Interviewer: The target is the antitoxin SocA-like Panacea domain-containing protein from Brachyspira.
Target sequence: MNNKYNDNKKYETIVHYIINSCDDIRKLGSIKLNKILFYSDCDMFVRKNKTITNDKYIKRQFGPVPKKILTILSNLEKKKKISIRNPSQNRLYDTTLYFSLTDDMDLDILTAEEVSILEHYLKIISNNYTAKEISEISHDRIWELADLGEEIPIYTIHASETEEINADDIEALSAAL
Starting binder sequence: GETYYVLKAVKLKGKYYAVLARVDGDDVRILFVSPGVDEDDVDVFAFFDPKRRPFVILFTYGDDSSLFTVDVANN

Predicted structure:
Amino acid sequence: MNNKYNDNKKYETIVHYIINSCDDIRKLGSIKLNKILFYSDCDMFVRKNKTITNDKYIKRQFGPVPKKILTILSNLEKKKKISIRNPSQNRLYDTTLYFSLTDDMDLDILTAEEVSILEHYLKIISNNYTAKEISEISHDRIWELADLGEEIPIYTIHASETEEINADDIEALSAAL
Amino acid sequence: GETYYVLKAVKLKGKYYAVLARVDGDDVRILFVSPGVDEDDVDVFAFFDPKRRPFVILFTYGDDSSLFTVDVANN
């Protein structure tokens, strides 16, 4: 079934905007693109209890990956809005590169708040971290309880495999809420 | 001891739960427990921006996920 209620137009515009707004294609790539989307969705979720992409996330080797990201990228490439160079046997291209082929996009589908959030995380993640650094910012535990005014870097905490606990522990945990 | 946060996916009676706890020495205070899920392929992630204070918890289970906010400043 061609699901016409599964409109990807907004999501395609989000991804195209990120790719088109990056001033150095070497500073973006698949890992950073996924992190920009994840952090932007989390930021909007804190603000408005909704996400920008309305996507789901799947566990992958380098952290959560948007479920639809490959479909969105494929659609943009089919529509000639971007060109993708994937890692290959060619030593010159060891990481994924995204080229924007046009500035033509319908930005009216995004709110000013959404654009501001996307630009914020694009700038931080593409400029301030290598792909290795952003991939390694996952910790089982990372945070001291901070007093007002202390600064802590942005973190993605990844919890390792689960521990078994008994029903009494879950009941006690639930009662703490 | 130091005060820190622990985020775990815990299994109880065949279901997984995303659990956020604050640890202060030997004291453990549970801040959040998600609804349980029947999926075994699970993980949990947290986003934390100090300027915004709430944790956003991502709970992945199979090919689906849920997001939650937990305000740690009031706990």
């Amino acid at each position: 079934m061609n699901n016409k209620y599964n409109d990807n137009k907004k999501y395609e515009t989000i991804v195209h905007y990120i790719i088109n707004s990056c001033d150095d294609i070497r500073k973006l790539g698949s890992i950073k693109l996924n992190k920009i989307l994840f952090y932007s969705d989390c930021d909007m979720f804190v603000r408005k209890n909704k996400t920008i992409t309305n996507d789901k996330y799947i566990k992958r080797q380098f952290g959560p990956v948007p479920k639809k990201i490959l479909t969105i990228l494929s659609n943009l490439e089919k529509k000639k809005k971007i060109s993708i160079r994937n890692p290959s046997q060619n030593r010159l291209y060891d990481t994924t590169l995204y080229f924007s082929l046009t500035d033509d996009m319908d930005l009216d589908i995004l709110t000013a708040e959404e654009v501001s959030i996307l630009e914020h995380y694009l700038k931080i993640i593409s400029n301030n971290y290598t792909a290795k650094e952003i991939s390694e910012i996952s910790h089982d535990r990372i945070w001291e309880l901070a007093d007002l005014g202390e600064e802590i870097p942005i973190y993605t905490i990844h919890a390792s495999e689960t521990e078994e606990i008994n029903a009494d522990d879950i009941e006690a945990l639930s009662a703490a809420l | 001891g130091e005060t820190y946060y622990v985020l775990k996916a815990v299994k109880l009676k065949g279901k997984y739960y995303a659990v956020l706890a604050r640890v202060d020495g030997d004291d453990v205070r549970i801040l959040f427990v998600s609804p349980g899920v029947d999926e075994d392929d699970v993980d949990v992630f947290a986003f934390f921006d100090p300027k915004r204070r709430p944790f956003v918890i991502l709970f992945t289970y199979g090919d689906d996920s849920s997001l939650f906010t937990v305000d740690v400043a009031n706990n």
Nothing here was measured in a laboratory: the structures and every effect on binding are computational predictions. Step one makes four mutations in the binder: A9N on strand 1, V42W and A46S on strand 4, and R53F on strand 5. How does the set fare?

Designer: Together they are predicted to diminish binding sharply, so the starting design remains the best design so far. In that design, the binder's A46 pairs backbone to backbone with the target's I157 and also packs against it. A9 only grazes the target's T162 and E163, V42 lightly touches K59, and R53 has no steady contact. The model cannot place the variant with confidence, so its new contacts can't be read. Tryptophan's bulk at 42 may be a problem, but four mutations arrive at once and none can be singled out.

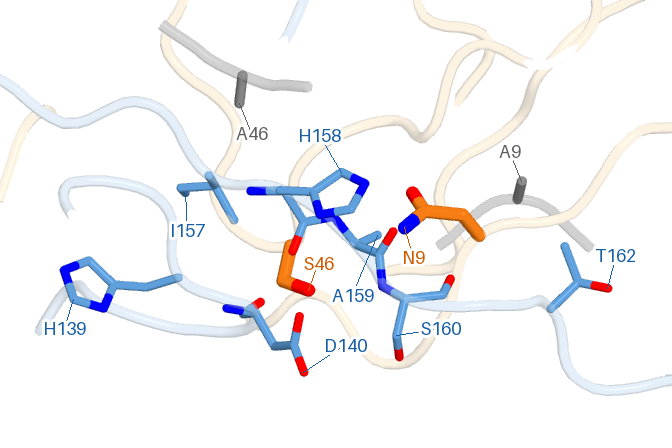
Close-up of A46S and A9N, laid onto the earlier design's pose, near the target's I157, A159 and T162, with old side chains gray, new ones orange and target residues blue. These views use one predicted model apiece and draw its polar contacts as dashes; the text follows the consensus of the predictions, so the two can differ.

Interviewer: Step two is a single mutation on strand 4, F45L. What does it do?

Designer: F45L is predicted to diminish binding, again by a large margin, and it is dropped. The binder's F45 packs on the target's G63, P64 and H158. Leucine keeps P64 but exchanges the other two for F38 and T156. Nearby, the binder's V44 loses its backbone hydrogen bond with the target's A159. A plausible reading is that leucine, smaller and not aromatic, fills this spot less well than phenylalanine.

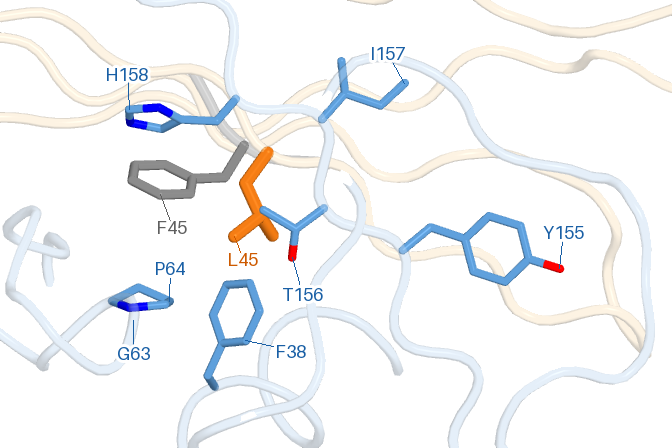
Close-up of F45L with the target's F38, G63, P64, T156 and H158.

Interviewer: Step three stays on strand 4, with F47R. Does the target accept arginine there?

Designer: Not according to the model: the mutation is predicted to diminish binding greatly, and F47 stays. That phenylalanine packs on the target's Y39, C42 and I154. With arginine, no reliable pose emerges, so there are no new contacts to compare. The likely difficulty is a positive charge placed where the surroundings are mostly hydrophobic.

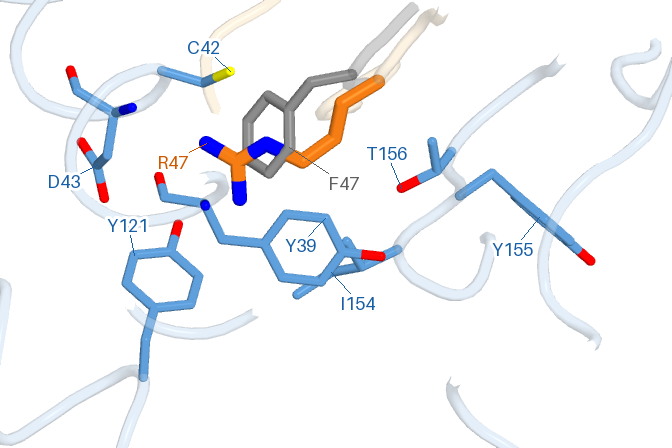
Close-up of F47R, laid onto the earlier design's pose, with the target's Y39, C42 and I154.

Interviewer: Step four moves to strand 6 and trims a side chain, S65A. What follows?

Designer: A large loss: S65A is predicted to diminish binding, and the serine is kept. The binder's S65 does two jobs. Its backbone hydrogen-bonds to the target's K56, while its side chain hydrogen-bonds to the backbone of Y57 and packs on that residue. The variant's own pose is too uncertain to interpret. Still, alanine has no hydroxyl, so it can't make the side-chain hydrogen bond, which probably matters here.

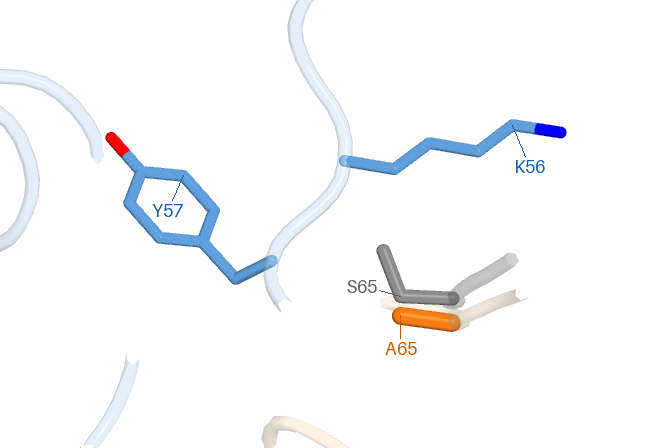
Close-up of S65A beside the target's K56 and Y57.

Interviewer: Step five is on strand 5, P54Q. What is the effect?

Designer: P54Q is predicted to boost binding, and it is carried forward into the best design so far. The contacts don't clearly say why. Proline and glutamine both pack on the target's V46. Elsewhere, the binder's L7 now packs on I157 and F47 reaches D43, but V44 loses its backbone hydrogen bond with A159. Two salt bridges also go, R52 with the target's D43 and D63 with K67, and the binder's D49 comes near D43, which has the same charge.

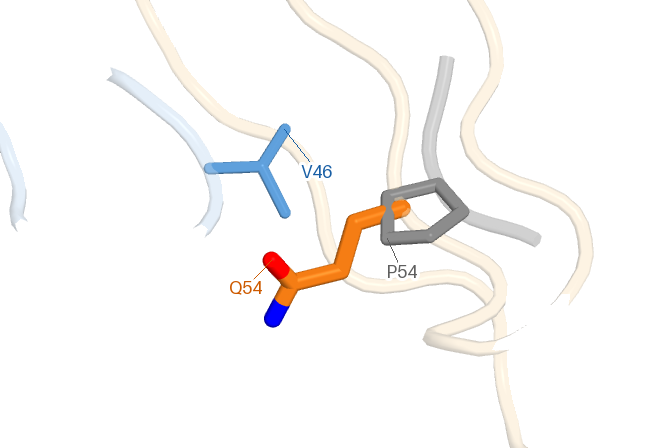
Close-up of P54Q against the target's V46.

Interviewer: Step six puts a long, charged side chain on strand 6, T69R. How does it do?

Designer: Despite a new contact, T69R is predicted to diminish binding severely, so it isn't kept. T69 packs on the target's F45. Arginine holds that contact and adds a hydrogen bond to N49, but the whole pose shifts. The binder's F45 loses the target's T156, and its A46 no longer packs on I157, while P50 picks up P153. Perhaps what arginine gains locally doesn't repay what strand 4 gives up.

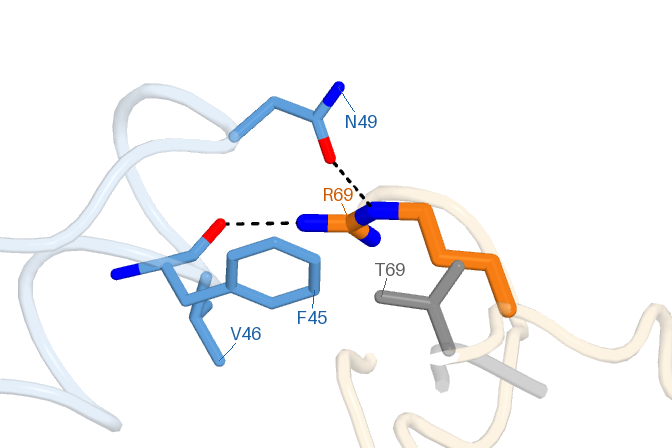
Close-up of T69R with the target's F45, V46 and N49.

Interviewer: Step seven has four mutations: R22A on strand 2, R52Q and D63E in loops, and S65T on strand 6. What is the verdict?

Designer: The group is predicted to diminish binding by a wide margin, and all four are discarded. Before the change, the binder's R22 forms a salt bridge with the target's E144. R52 packs on V46, close to the like-charged R47. D63 uses its backbone to hydrogen-bond to K67, and S65 makes its usual bonds to K56 and Y57. Afterwards the model offers no dependable pose. Alanine at 22 has no charge to offer E144, which may contribute, but the group can't be untangled.

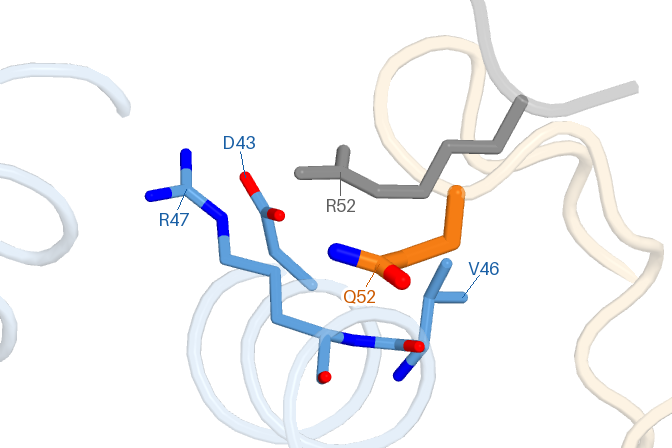
Close-up of R52Q, laid onto the earlier design's pose, with the target's D43, V46 and R47.

Interviewer: Step eight is T3R, on strand 1. Does it change anything?

Designer: Very little: binding is predicted to stay about level, and the mutation isn't carried forward. T3 merely brushes the target's E144, whereas R3 forms a backbone-to-backbone hydrogen bond with it. The binder's E2 also begins to pack on W143, but its F45 loses T156. These gains and losses may simply offset each other.

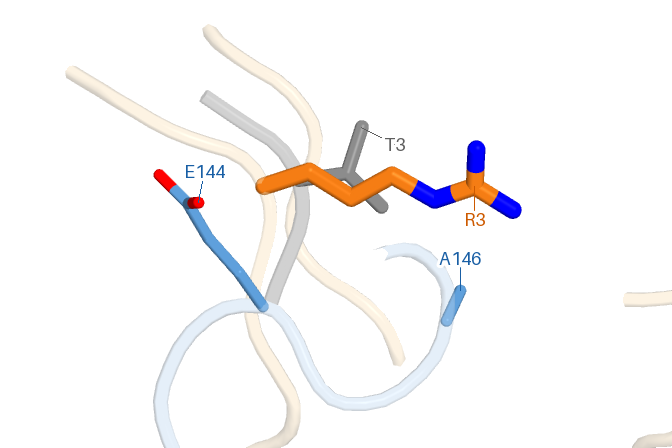
Close-up of T3R near the target's E144 and A146.

Interviewer: Step nine combines L7Y on strand 1, R29Y on strand 3, D43N on strand 4 and D63N in a loop. What comes of it?

Designer: Binding is predicted to diminish heavily, and the set is rejected. The binder's D43 packs on the target's K59 and H158, with a salt bridge to the first and a hydrogen bond to the second; N43 only packs on K59. L7 gives up I157, and Y7 barely meets H139 and D140. R29 has no steady contact before or after, and position 63 keeps its backbone bond to K67. The pose also moves, with V10 sliding from I165 to L173 and L12 from I170 to D169. Asparagine's missing charge explains the lost salt bridge, but not necessarily the overall result.

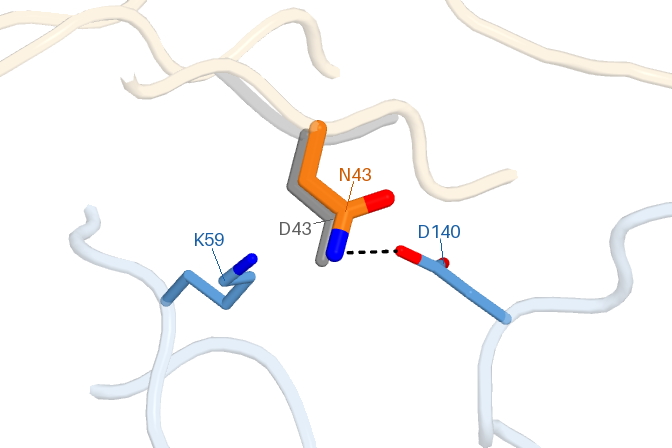
Close-up of D43N, with the old binder laid onto the new pose, near the target's K59 and D140.

Interviewer: Step ten also has four: L7K on strand 1, I30F on strand 3, V42D on strand 4 and Q54V on strand 5. And the outcome?

Designer: Another large drop, with the combination predicted to diminish binding; the best design so far is unchanged. In it, the binder's L7 packs on the target's I157, I30 on L173 and L177, and Q54 on V46, while V42 just touches K59. The variant has no trustworthy pose. Lysine's charge is a doubtful match for I157, which may be part of the trouble, but the blame can't be divided.

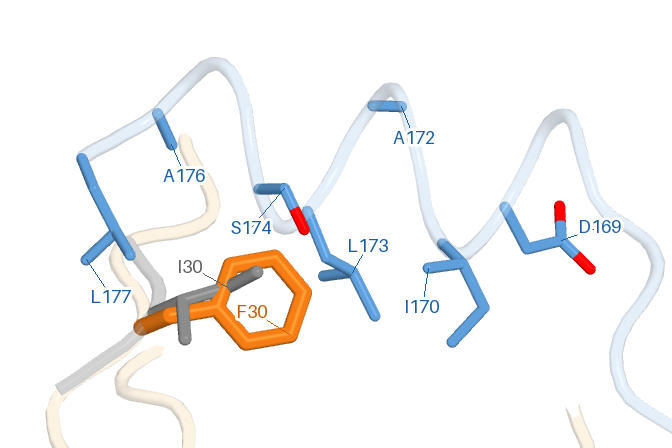
Close-up of I30F, laid onto the earlier design's pose, with the target's I170, L173 and L177.

Interviewer: Step eleven is one mutation on strand 6, L67M. Better, worse or neither?

Designer: Neither, as binding is predicted to hold roughly steady, and L67 stays for now. Leucine packs on the target's F45; methionine does too, and also reaches T51 and Y57. The pose shifts, though, and the binder's F45 loses T156. The longer side chain's extra contacts may be balanced by that loss.

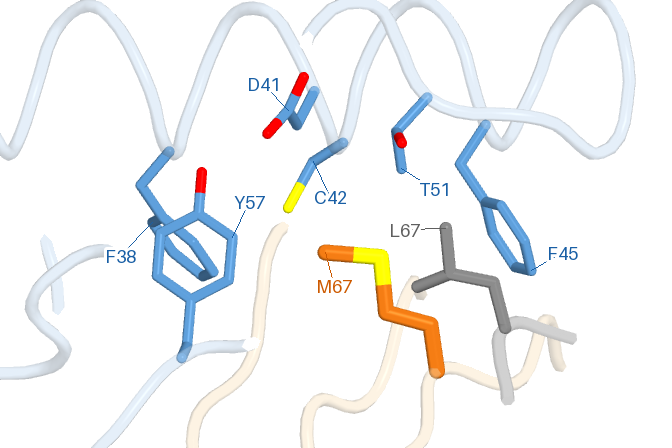
Close-up of L67M with the target's F45, T51 and Y57.

Interviewer: Step twelve joins D43S on strand 4, T60V on strand 5, and L67M and T69R on strand 6. What does the set do?

Designer: As a group they are predicted to boost binding, and all four join the best design so far. S43 still packs on the target's K59 but gives up the salt bridge and the contacts with H158. V60 packs on I58 and K59, where T60 only grazed Y57 and K59. M67 packs on F45 and T51. R69's side chain hydrogen-bonds to the backbone of F45 and V46, and it packs on both and on N49. Tested alone, L67M is neutral and T69R harmful, so arginine's value seems to depend on its companions. Which of them matters isn't resolved.

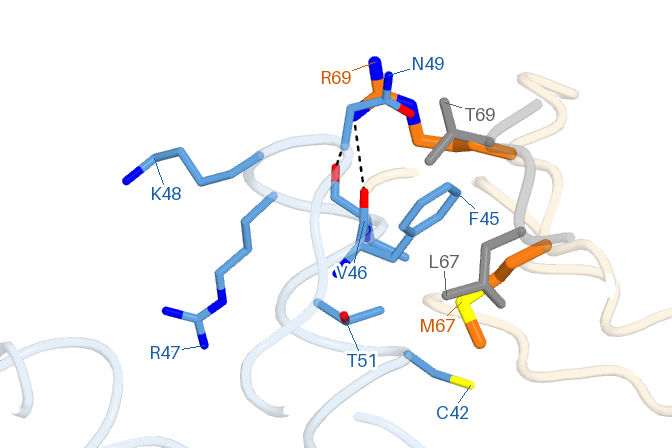
Close-up of T69R and L67M with the target's F45, V46, N49 and T51.

Interviewer: Step thirteen is K8Y, on strand 1. How does tyrosine compare with lysine?

Designer: Far less favorably: K8Y is predicted to diminish binding, and the lysine remains. K8 packs on the target's A159 and E163. No confident position is found for the tyrosine version. One possible reason is that tyrosine lacks the positive charge that lysine brings near the acidic E163.

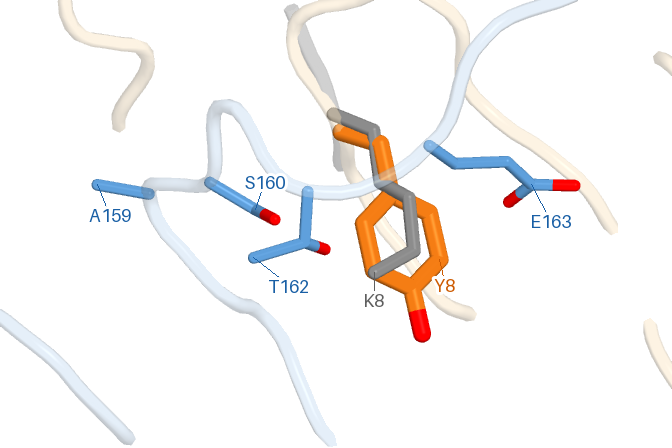
Close-up of K8Y near the target's A159 and E163.

Interviewer: Step fourteen returns to strand 4 with S43Y. What now?

Designer: The serine stays, because S43Y is predicted to diminish binding strongly. S43 packs on the target's K59, and the model can't settle where tyrosine would go. Serine is small and tyrosine is large, so crowding is a reasonable suspicion.

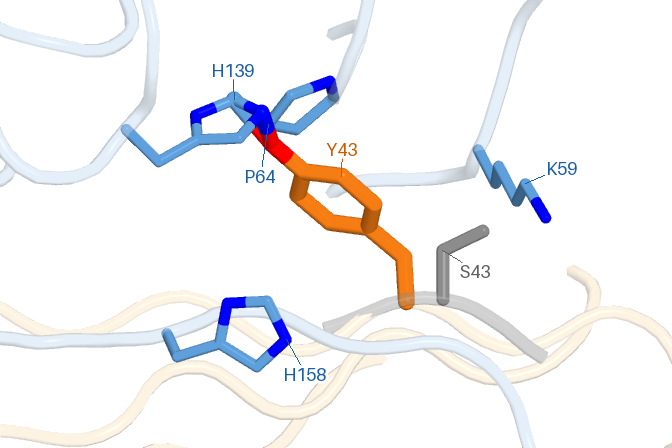
Close-up of S43Y with the target's K59 and H158.

Interviewer: Step fifteen changes Y5F on strand 1, V33F on strand 3, F45L on strand 4 and F55L on strand 5. What is the result?

Designer: The four are predicted to diminish binding, clearly though not drastically, and none is adopted. The binder's Y5 has a backbone hydrogen bond with the target's I142 and packs on E144; F5 packs on W143 instead. Position 33 stays on L173. L45 gives up G63 and T156 for F38, and L55 loses F55's contact with I142. A new salt bridge between the binder's D41 and K59, and V60's packing on P64, don't make up the difference. The smaller leucines may be part of the cause, but the mutations aren't separated.

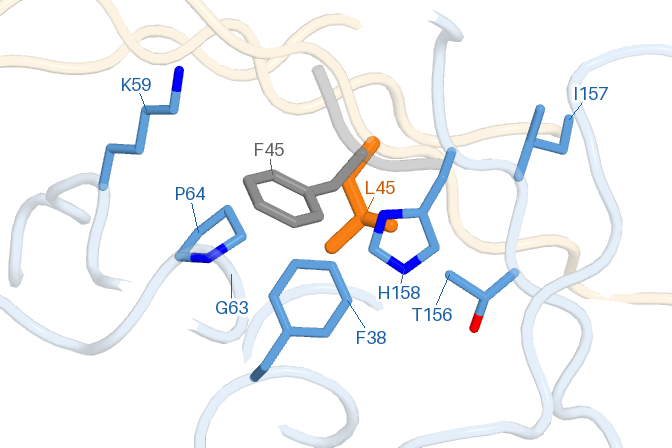
Close-up of F45L with the target's F38, G63, P64, T156 and H158.

Interviewer: Step sixteen has E2R in a loop, K8L on strand 1, and R53A and L58F on strand 5. How does that turn out?

Designer: Binding is predicted to diminish steeply, and all four are left out. In the best design so far, the binder's E2 packs on the target's W143, K8 on A159 and E163, and L58 on F38, Y57 and P64, while R53 forms a salt bridge with E144. The variant's pose is unreliable. Alanine can't replace R53's salt bridge, a likely cost, though not one that can be isolated here.

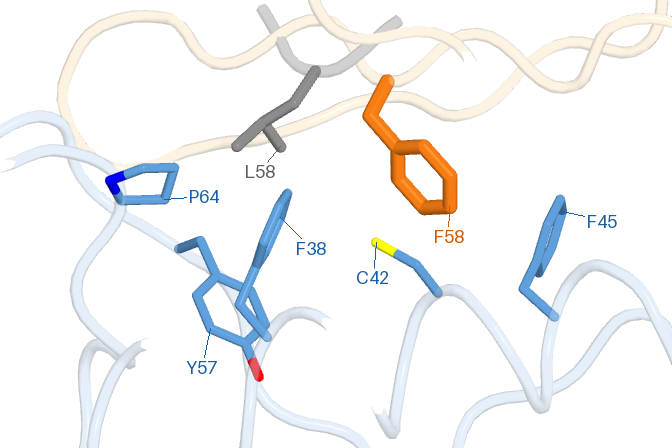
Close-up of L58F with the target's F38, Y57 and P64.

Interviewer: Which design ends up on top, then?

Designer: The one from step twelve, which carries P54Q, D43S, T60V, L67M and T69R and is predicted to bind better than the start.
Final binder sequence: GETYYVLKAVKLKGKYYAVLARVDGDDVRILFVSPGVDEDDVSVFAFFDPKRRQFVILFVYGDDSSMFRVDVANN

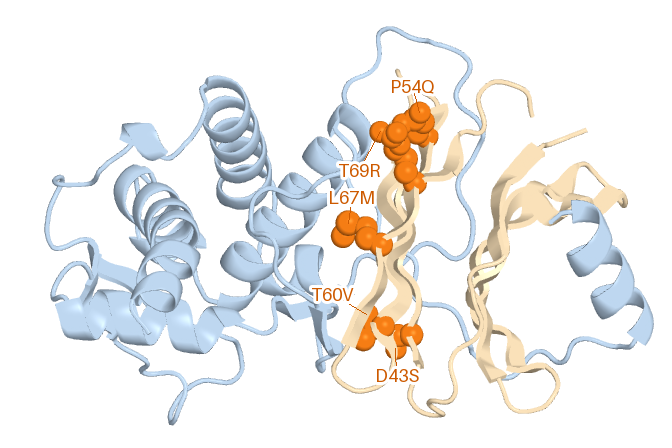
The whole final complex, with the target pale blue, the binder pale orange and the side chains that differ from the start shown as orange spheres.

Interviewer: What does this target want from a binder?

Designer: The predictions favor aromatic side chains at two places on strand 4. F47 sits among the target's Y39, C42, V46 and Y121, and arginine there is costly. F45 covers G63, P64, T156 and H158; leucine does badly alone and again within a group.

Position 65 favors serine, which bonds to K56 and Y57. Alanine fails alone, while threonine appears only in a failed group. At 43, serine is accepted as part of a successful set and tyrosine is strongly disfavored; asparagine is tried only in a mixed set that fails. At 8, lysine beside E163 looks best, since tyrosine fails alone and leucine fails in company.

Glutamine is preferred to proline at 54. Methionine at 67 and arginine at 69 suit the area around the target's F45, but arginine helps only alongside other changes.

Hydrophobic side chains also line strands 1, 3 and 5: L7 on I157, V10 and L12 on I165, I30 and V33 on L173, and L58 on F38, Y57 and P64. R22 and R53 both pair with E144. Keeping all these is sensible, but the evidence is weaker, because they change only in mixed groups or, for V10 and L12, not at all.

What to avoid, then, is charge in the pocket around F47, a smaller side chain at 45, the loss of the hydroxyl at 65, and bulk at 43.